How does a binder grip a surface that mixes oily side chains, charged groups and the polar backbone of a strand? That is the problem posed by this site on a bacterial nucleotidyltransferase domain-containing protein, and our binder is a nanobody. Every structure and binding effect here is a model prediction, so experiments might tell a different story.

The target sequence: MGESSTSPTIVSRWLQSLPALLRRRHVSAAYLFGSWARGDADALSDVDLIVVAPSTRPFVDRFRDYPELLRSPVGIDLLIYTPEEFSRERRRNRFVRHAVREARRLV

The starting nanobody, numbered sequentially along its chain: QVQLVESGGGLVQAGGSLRLSCAASGSIRYTFREGWYRQAPGKQRELVAAIISRRITKYADSVKGRFTLSRDNAKNTVYLQMNSLKPEDTAVYYCNVVTLDSYWGQGTQVTVSS

Computed backbone of the complex, before any changes:
Amino acid sequence: MGESSTSPTIVSRWLQSLPALLRRRHVSAAYLFGSWARGDADALSDVDLIVVAPSTRPFVDRFRDYPELLRSPVGIDLLIYTPEEFSRERRRNRFVRHAVREARRLV
Amino acid sequence: QVQLVESGGGLVQAGGSLRLSCAASGSIRYTFREGWYRQAPGKQRELVAAIISRRITKYADSVKGRFTLSRDNAKNTVYLQMNSLKPEDTAVYYCNVVTLDSYWGQGTQVTVSS
Repeated sequence: MGESSTSPTIVSRWLQSLPALLRRRHVSAAYLFGSWARGDADALSDVDLIVVAPSTRPFVDRFRDYPELLRSPVGIDLLIYTPEEFSRERRRNRFVRHAVREARRLV
Repeated sequence: QVQLVESGGGLVQAGGSLRLSCAASGSIRYTFREGWYRQAPGKQRELVAAIISRRITKYADSVKGRFTLSRDNAKNTVYLQMNSLKPEDTAVYYCNVVTLDSYWGQGTQVTVSS
């Protein structure tokens, strides 16, 4: 048996754990967007997540502060903005605006 | 494991152009960062350009408007188009792909003569 161990139940349980995980990190906000937010995801769909939290790291390195998110059972597109950046980007950036419009807010 | 093959470096006169390529091979599920860093002699390695989560591209201020990062998803290859090159762009350029692990190319020399 060489099949993947990933199943919809595993992903769903992990997604249900995200709000508590993120609150322990004291994030300012978190948004699930993309196929999981729209309800058209399958078990192989990437999880799309925007996290809003203070950070002293450059944007390109912030994923390193969230190792538990990197251990997602499926692929994860993770974008981490500071509150100031997020306020700016949701006004200026079409991708971010669309992502937030379709999102389910987790925190 | 992921292996990175860099190409496209070399010697070019100021004002010229080069295109760097970084082809990734091996099993790649997801990338958190893909892009290019550079290091000049006696300086720290610095970001040139990166795509974050295949969604957001960031550039160093010193290269904005001159360099363009792009990706060919079918070939798992990242390209750095470098136009209007300056002597201060002279450095070893390193491809970087971050999954659960961080992978670096061996580096390719770019030399811009005045």

At the outset, the binder's CDR1 loop lies against target Phe63, Leu70 and Ile76 and forms a salt bridge with Asp61. CDR2 covers target Phe59, Val60, Leu79 and Phe95 and pairs with Asp48 and Asp77, while CDR3 adds packing on Phe63 and Leu70. Each design modifies the best so far, which we call the baseline.

What happens with R33P+I52V? The modelled interaction gets much weaker. Binder Arg33 bridges to target Asp61 and hydrogen-bonds to the Val60 backbone, whereas proline keeps only the contact with Phe63. Binder Val52 no longer reaches target Leu79. Losing arginine's polar bonds is a plausible cause, although the two mutations arrive together.

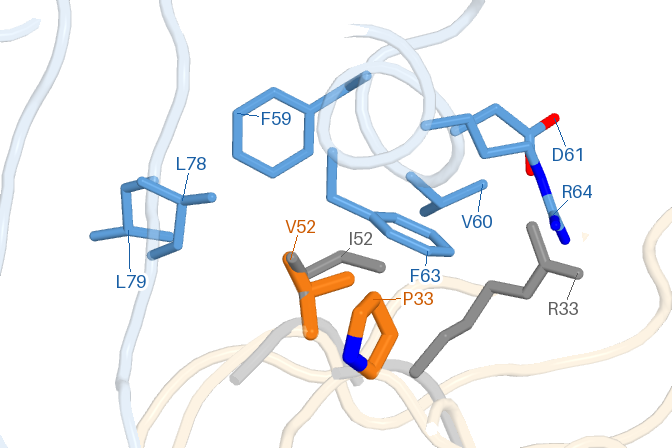
R33P+I52V, with old side chains gray, new ones orange and target residues blue, including Val60, Asp61, Phe63 and Leu79. Dashes in these pictures mark polar contacts in a single prediction; the text follows the consensus of the predictions, so the two can differ.

What does F32Q do in CDR1? It strengthens the modelled interaction and becomes the baseline. Like the phenylalanine, binder Gln32 rests against target Phe63 and Leu70, but it replaces packing on Ile76 with a hydrogen bond to that residue's backbone. The amide probably helps by satisfying a polar group that a phenyl ring can only cover.

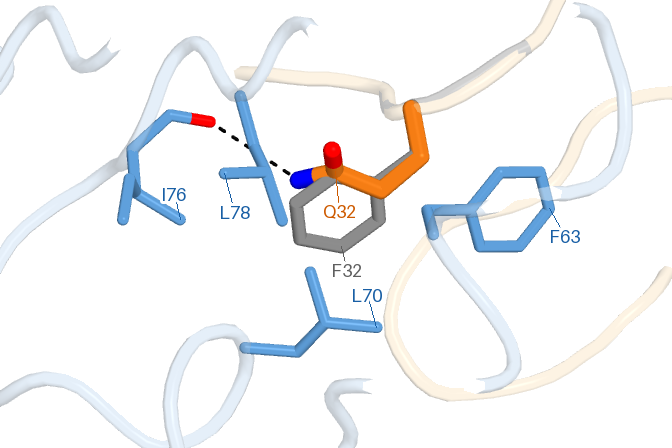
F32Q beside target Phe63, Leu70 and Ile76.

How about I52V+R54G+S102D? The modelled interaction gets stronger, and all three mutations carry forward. In CDR3, binder Ser102 only grazes target Arg64, while aspartate forms a salt bridge with it. In CDR2, Val52 gives up target Leu79, and Gly54 loses arginine's bridges to target Asp46 and Asp77. The new charge pair may outweigh those losses, but we cannot credit any one mutation.

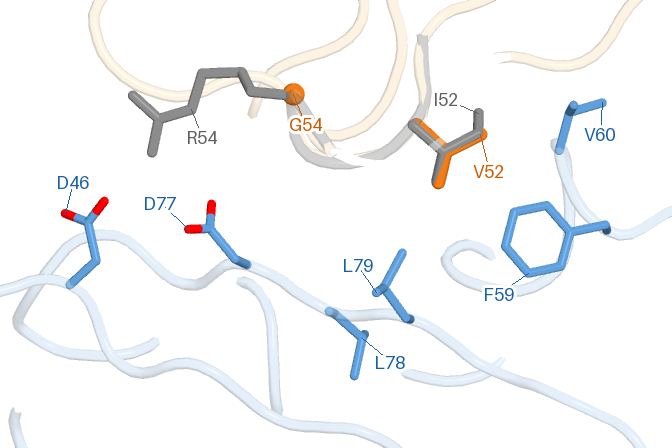
I52V+R54G with target Asp46, Phe59, Val60, Asp77 and Leu79.

Where does Y30N+R55K take us? To a stronger modelled interaction, and so to a new baseline. Binder Tyr30 hydrogen-bonds to target Asp46; the smaller asparagine bonds instead to target Asp77 and the Ile76 backbone. Binder Lys55 retains arginine's salt bridges with target Asp48 and Asp77 and its contact with Phe95, trading packing on Leu79 for target Phe33 and Asp77. Closer pairing with the strand may explain the gain, though either mutation could contribute.

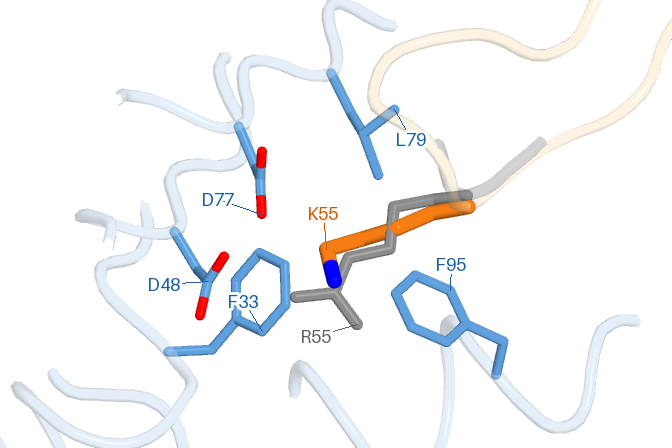
R55K among target Phe33, Asp48, Asp77, Leu79 and Phe95.

What would you expect from Q32F+S53N+K55I? The modelled interaction weakens. Binder Phe32 cannot keep the hydrogen bond to the target's Ile76 backbone, and binder Ile55 has no charge to offer target Asp48 and Asp77. Binder Asn53 preserves serine's bond to the target's Leu78 backbone, so suspicion falls mainly on the other two mutations.

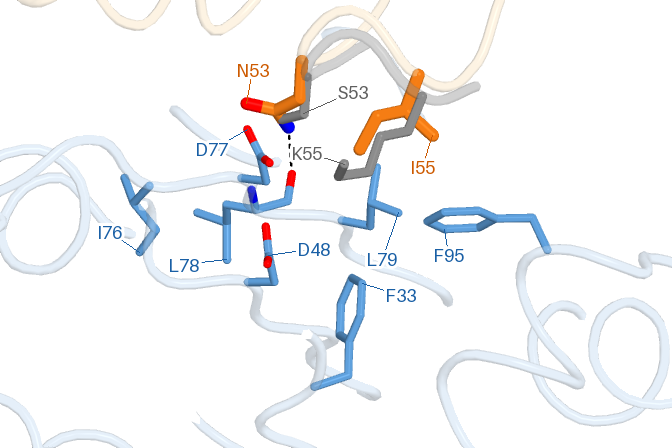
S53N+K55I with target Asp48, Asp77, Leu78 and Phe95.

Suppose CDR1 takes N30M+Q32I: what follows? The modelled interaction is weaker than the baseline's. Binder Met30 touches target Asp46 and Gly75, and binder Ile32 still meets target Phe63 and Leu70, but the hydrogen bonds from these positions to Ile76 and Asp77 disappear. Binder Lys55 also loses its bridge to target Asp48. Nonpolar contact seems a poor substitute for the amides.

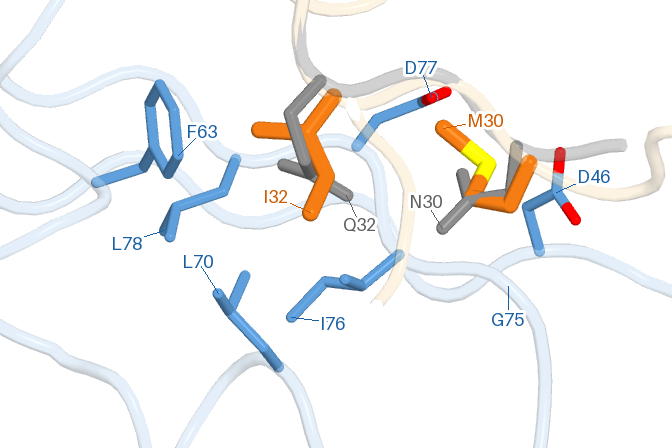
N30M+Q32I near target Asp46, Phe63, Leu70, Ile76 and Asp77.

Does K58R make a difference? The modelled interaction stays about the same, and the baseline keeps lysine. Either side chain at this CDR2 position lies against target Phe59 and Val60 without forming a salt bridge. The contact presumably relies on the hydrocarbon stem that both possess.

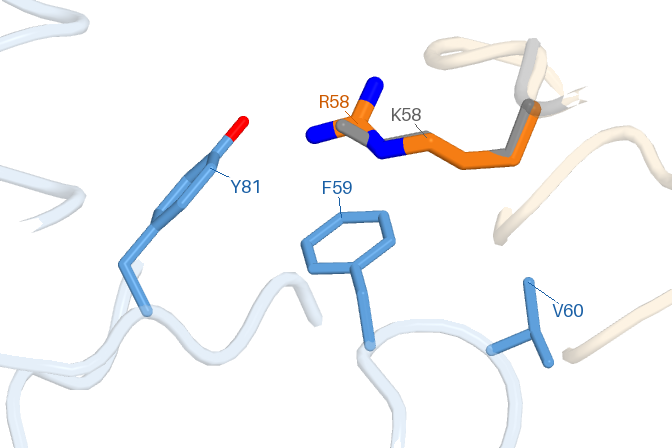
K58R beside target Phe59, Val60 and Tyr81.

How does N30D+R33K+V52M fare? Here the modelled interaction gets weaker. Binder Asp30 loses asparagine's hydrogen bonds and puts a negative charge near target Asp46. Binder Lys33 keeps the bridge to target Asp61 but drops the bond to the Val60 backbone, while binder Met52 adds contact with target Phe63. Repulsion and lost hydrogen bonds are likely costs, though their shares are unknown.

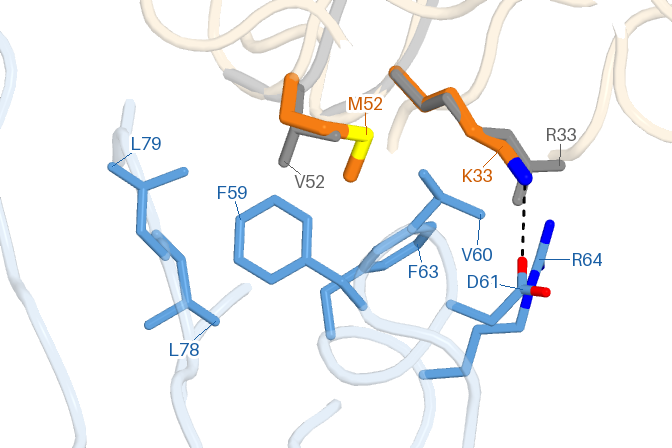
R33K+V52M with target Phe59, Val60, Asp61 and Phe63.

What about I56R on its own? It weakens the modelled interaction. In CDR2, Ile56 nestles against target Phe59, Leu79 and Phe95. Arginine keeps the first two contacts and gains a salt bridge with target Glu89, but leaves Phe95. This hydrophobic patch apparently suits a compact nonpolar residue, and the bridge may not repay the cost of drawing a charge out of water.

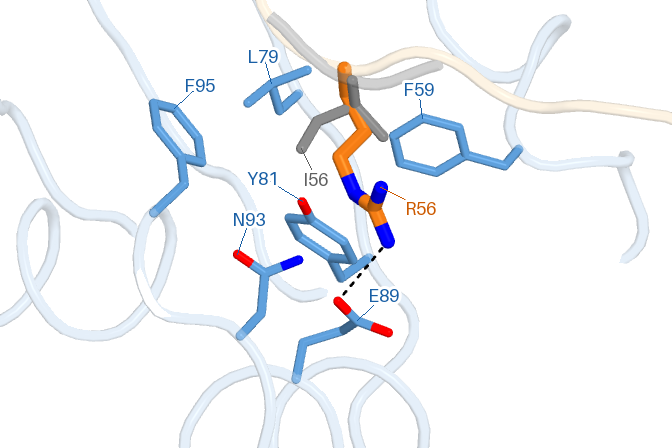
I56R among target Phe59, Leu79, Glu89 and Phe95.

What comes of Q32S+V52W+V98W? The modelled interaction becomes much weaker. In the baseline, binder Gln32 bonds to target Ile76, and the two valines sit against target Phe59, Val60 and Phe63. The mutated nanobody cannot be placed reliably on the target, so there are no new contacts to interpret. Crowding by the tryptophans is only a guess.

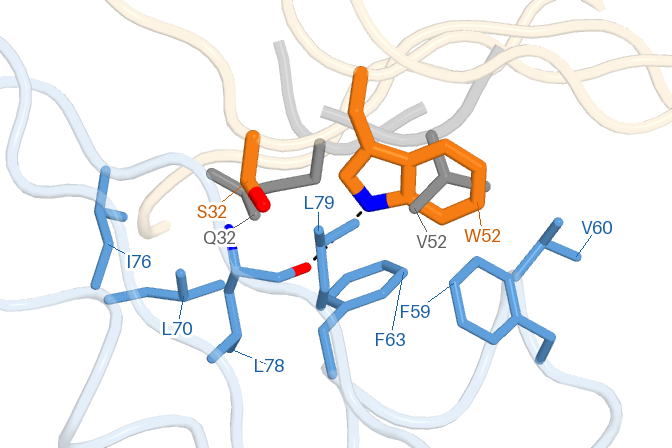
Q32S+V52W with target Phe59, Val60, Phe63 and Ile76.

How does the interface respond to L100Q+D102P in CDR3? The modelled interaction is essentially unchanged, and neither mutation is kept. Binder Gln100 exchanges leucine's packing on target Leu70 for a hydrogen bond to its backbone, while binder Pro102 abandons the bridge to target Arg64. The effects may cancel, or both positions may matter little.

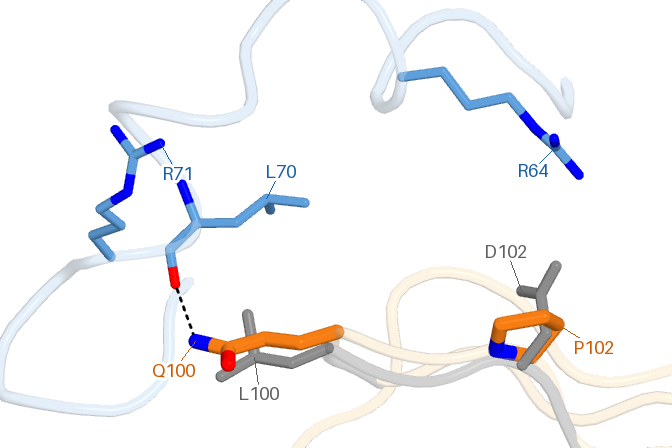
L100Q+D102P near target Arg64, Leu70 and Arg71.

What does Q32V alone tell us? The modelled interaction gets weaker. Binder Val32 still touches target Phe63 and Leu70, but its side chain cannot bond to the Ile76 backbone. Binder Asn30 loses its own bond there too, and binder Lys55 parts from target Phe33 and Asp48. Glutamine now outperforms both phenylalanine and valine in single comparisons, which points to its amide as the useful feature.

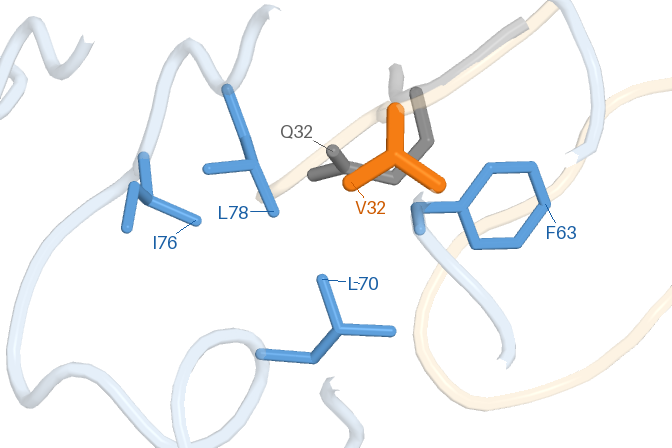
Q32V beside target Phe63, Leu70 and Ile76.

And T57I? The modelled interaction holds about level, so threonine stays. Neither residue at this CDR2 position makes lasting contact with the target, which probably explains why replacing a hydroxyl with hydrocarbon has so little effect.

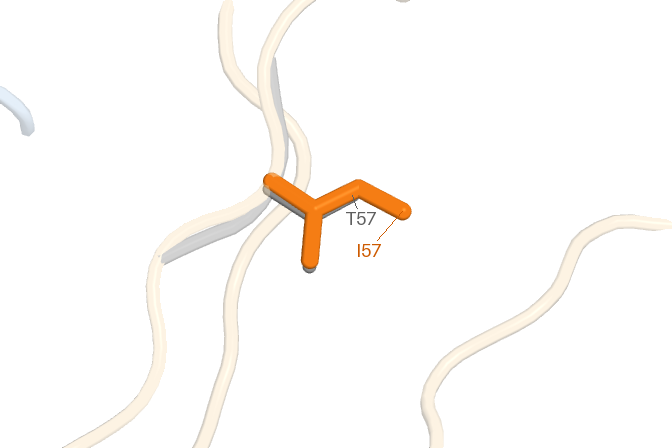
T57I, with no target residue close enough to be drawn.

Which way does A50V+V52Y go? Toward a much weaker modelled interaction. Binder Val50 presses on target Val60, which alanine scarcely reaches. Binder Tyr52 adds contacts with target Phe63, Leu78 and Leu79, including a bond to the Leu78 backbone, while binder Leu47, Ser53 and Lys55 each lose a packing contact. The contacts alone do not explain so large a drop; perhaps the added bulk strains the fit.

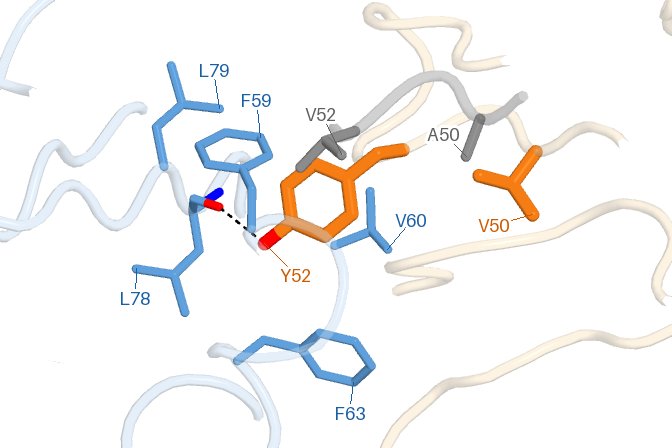
A50V+V52Y with target Phe59, Val60, Phe63, Leu78 and Leu79.

What is the effect of R33N+K55E? The modelled interaction weakens sharply. Binder Asn33 keeps a hydrogen bond to the target's Val60 backbone but loses the bridge to Asp61. Binder Glu55 retains only its contact with target Phe95, giving up the bridges to Asp48 and Asp77. Removing positive partners from both acidic spots is the likely reason.

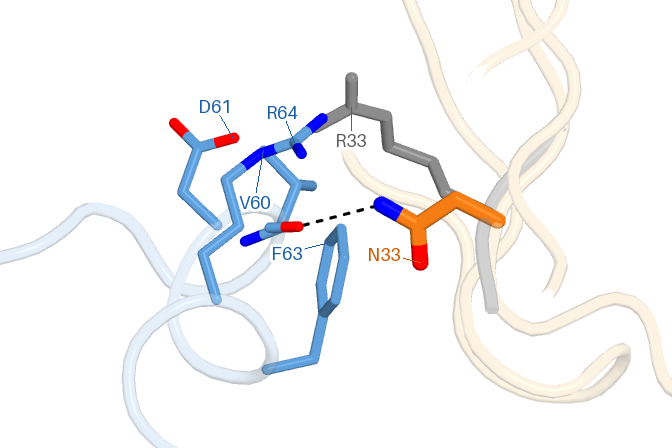
R33N near target Val60, Asp61, Phe63 and Arg64.

What does K55D do by itself? The modelled interaction gets weaker. Binder Asp55 still touches target Phe95, but lysine's salt bridges are gone and a negative charge now sits near target Asp77. Binder Asn30 also loses its bond to the target's Ile76 backbone. Together with the isoleucine and glutamate designs, this suggests that position 55 needs a positive charge.

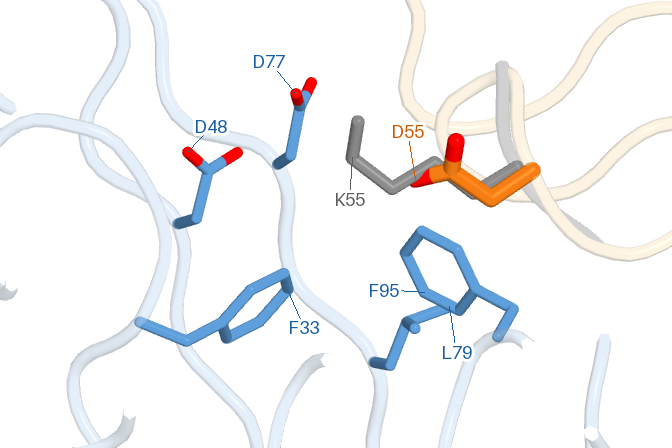
K55D among target Phe33, Asp48, Asp77 and Phe95.

Which design, then, comes out best? It carries Y30N+F32Q+I52V+R54G+R55K+S102D. Its modelled interaction is much stronger than that of the starting nanobody, and its interface is predicted with confidence.

Its sequence: QVQLVESGGGLVQAGGSLRLSCAASGSIRNTQREGWYRQAPGKQRELVAAIVSGKITKYADSVKGRFTLSRDNAKNTVYLQMNSLKPEDTAVYYCNVVTLDDYWGQGTQVTVSS

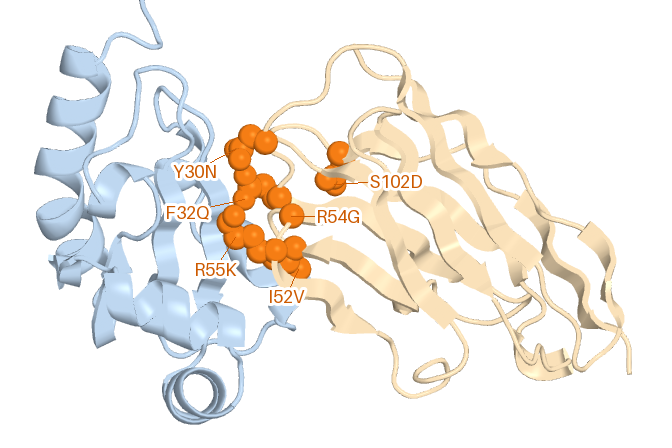
The whole final complex, with the target pale blue, the binder pale orange and side chains that differ from the start as orange spheres.

So what does this target want from a binder? The predictions favor hydrogen-bonding partners along the target strand from Ile76 to Leu78, supplied by binder Asn30, Gln32 and Ser53, with the clearest evidence for Gln32. They also favor positive charges facing the acids: binder Lys55 at target Asp48 and Asp77 and, less cleanly tested, binder Arg33 at target Asp61. Over target Phe59, Val60, Leu79 and Phe95, they favor modest nonpolar side chains such as binder Val52 and Ile56.

Binder positions 57, 58, 100 and 102 tolerate the mutations tried, so even the bridge to target Arg64 may be replaceable. The predictions argue against nonpolar replacements for the CDR1 amides, acids at binder positions 30 and 55, arginine at 56 and large aromatic rings at 52, though positions 30 and 52 change only alongside others. On this surface, an extra contact does not by itself promise stronger predicted binding.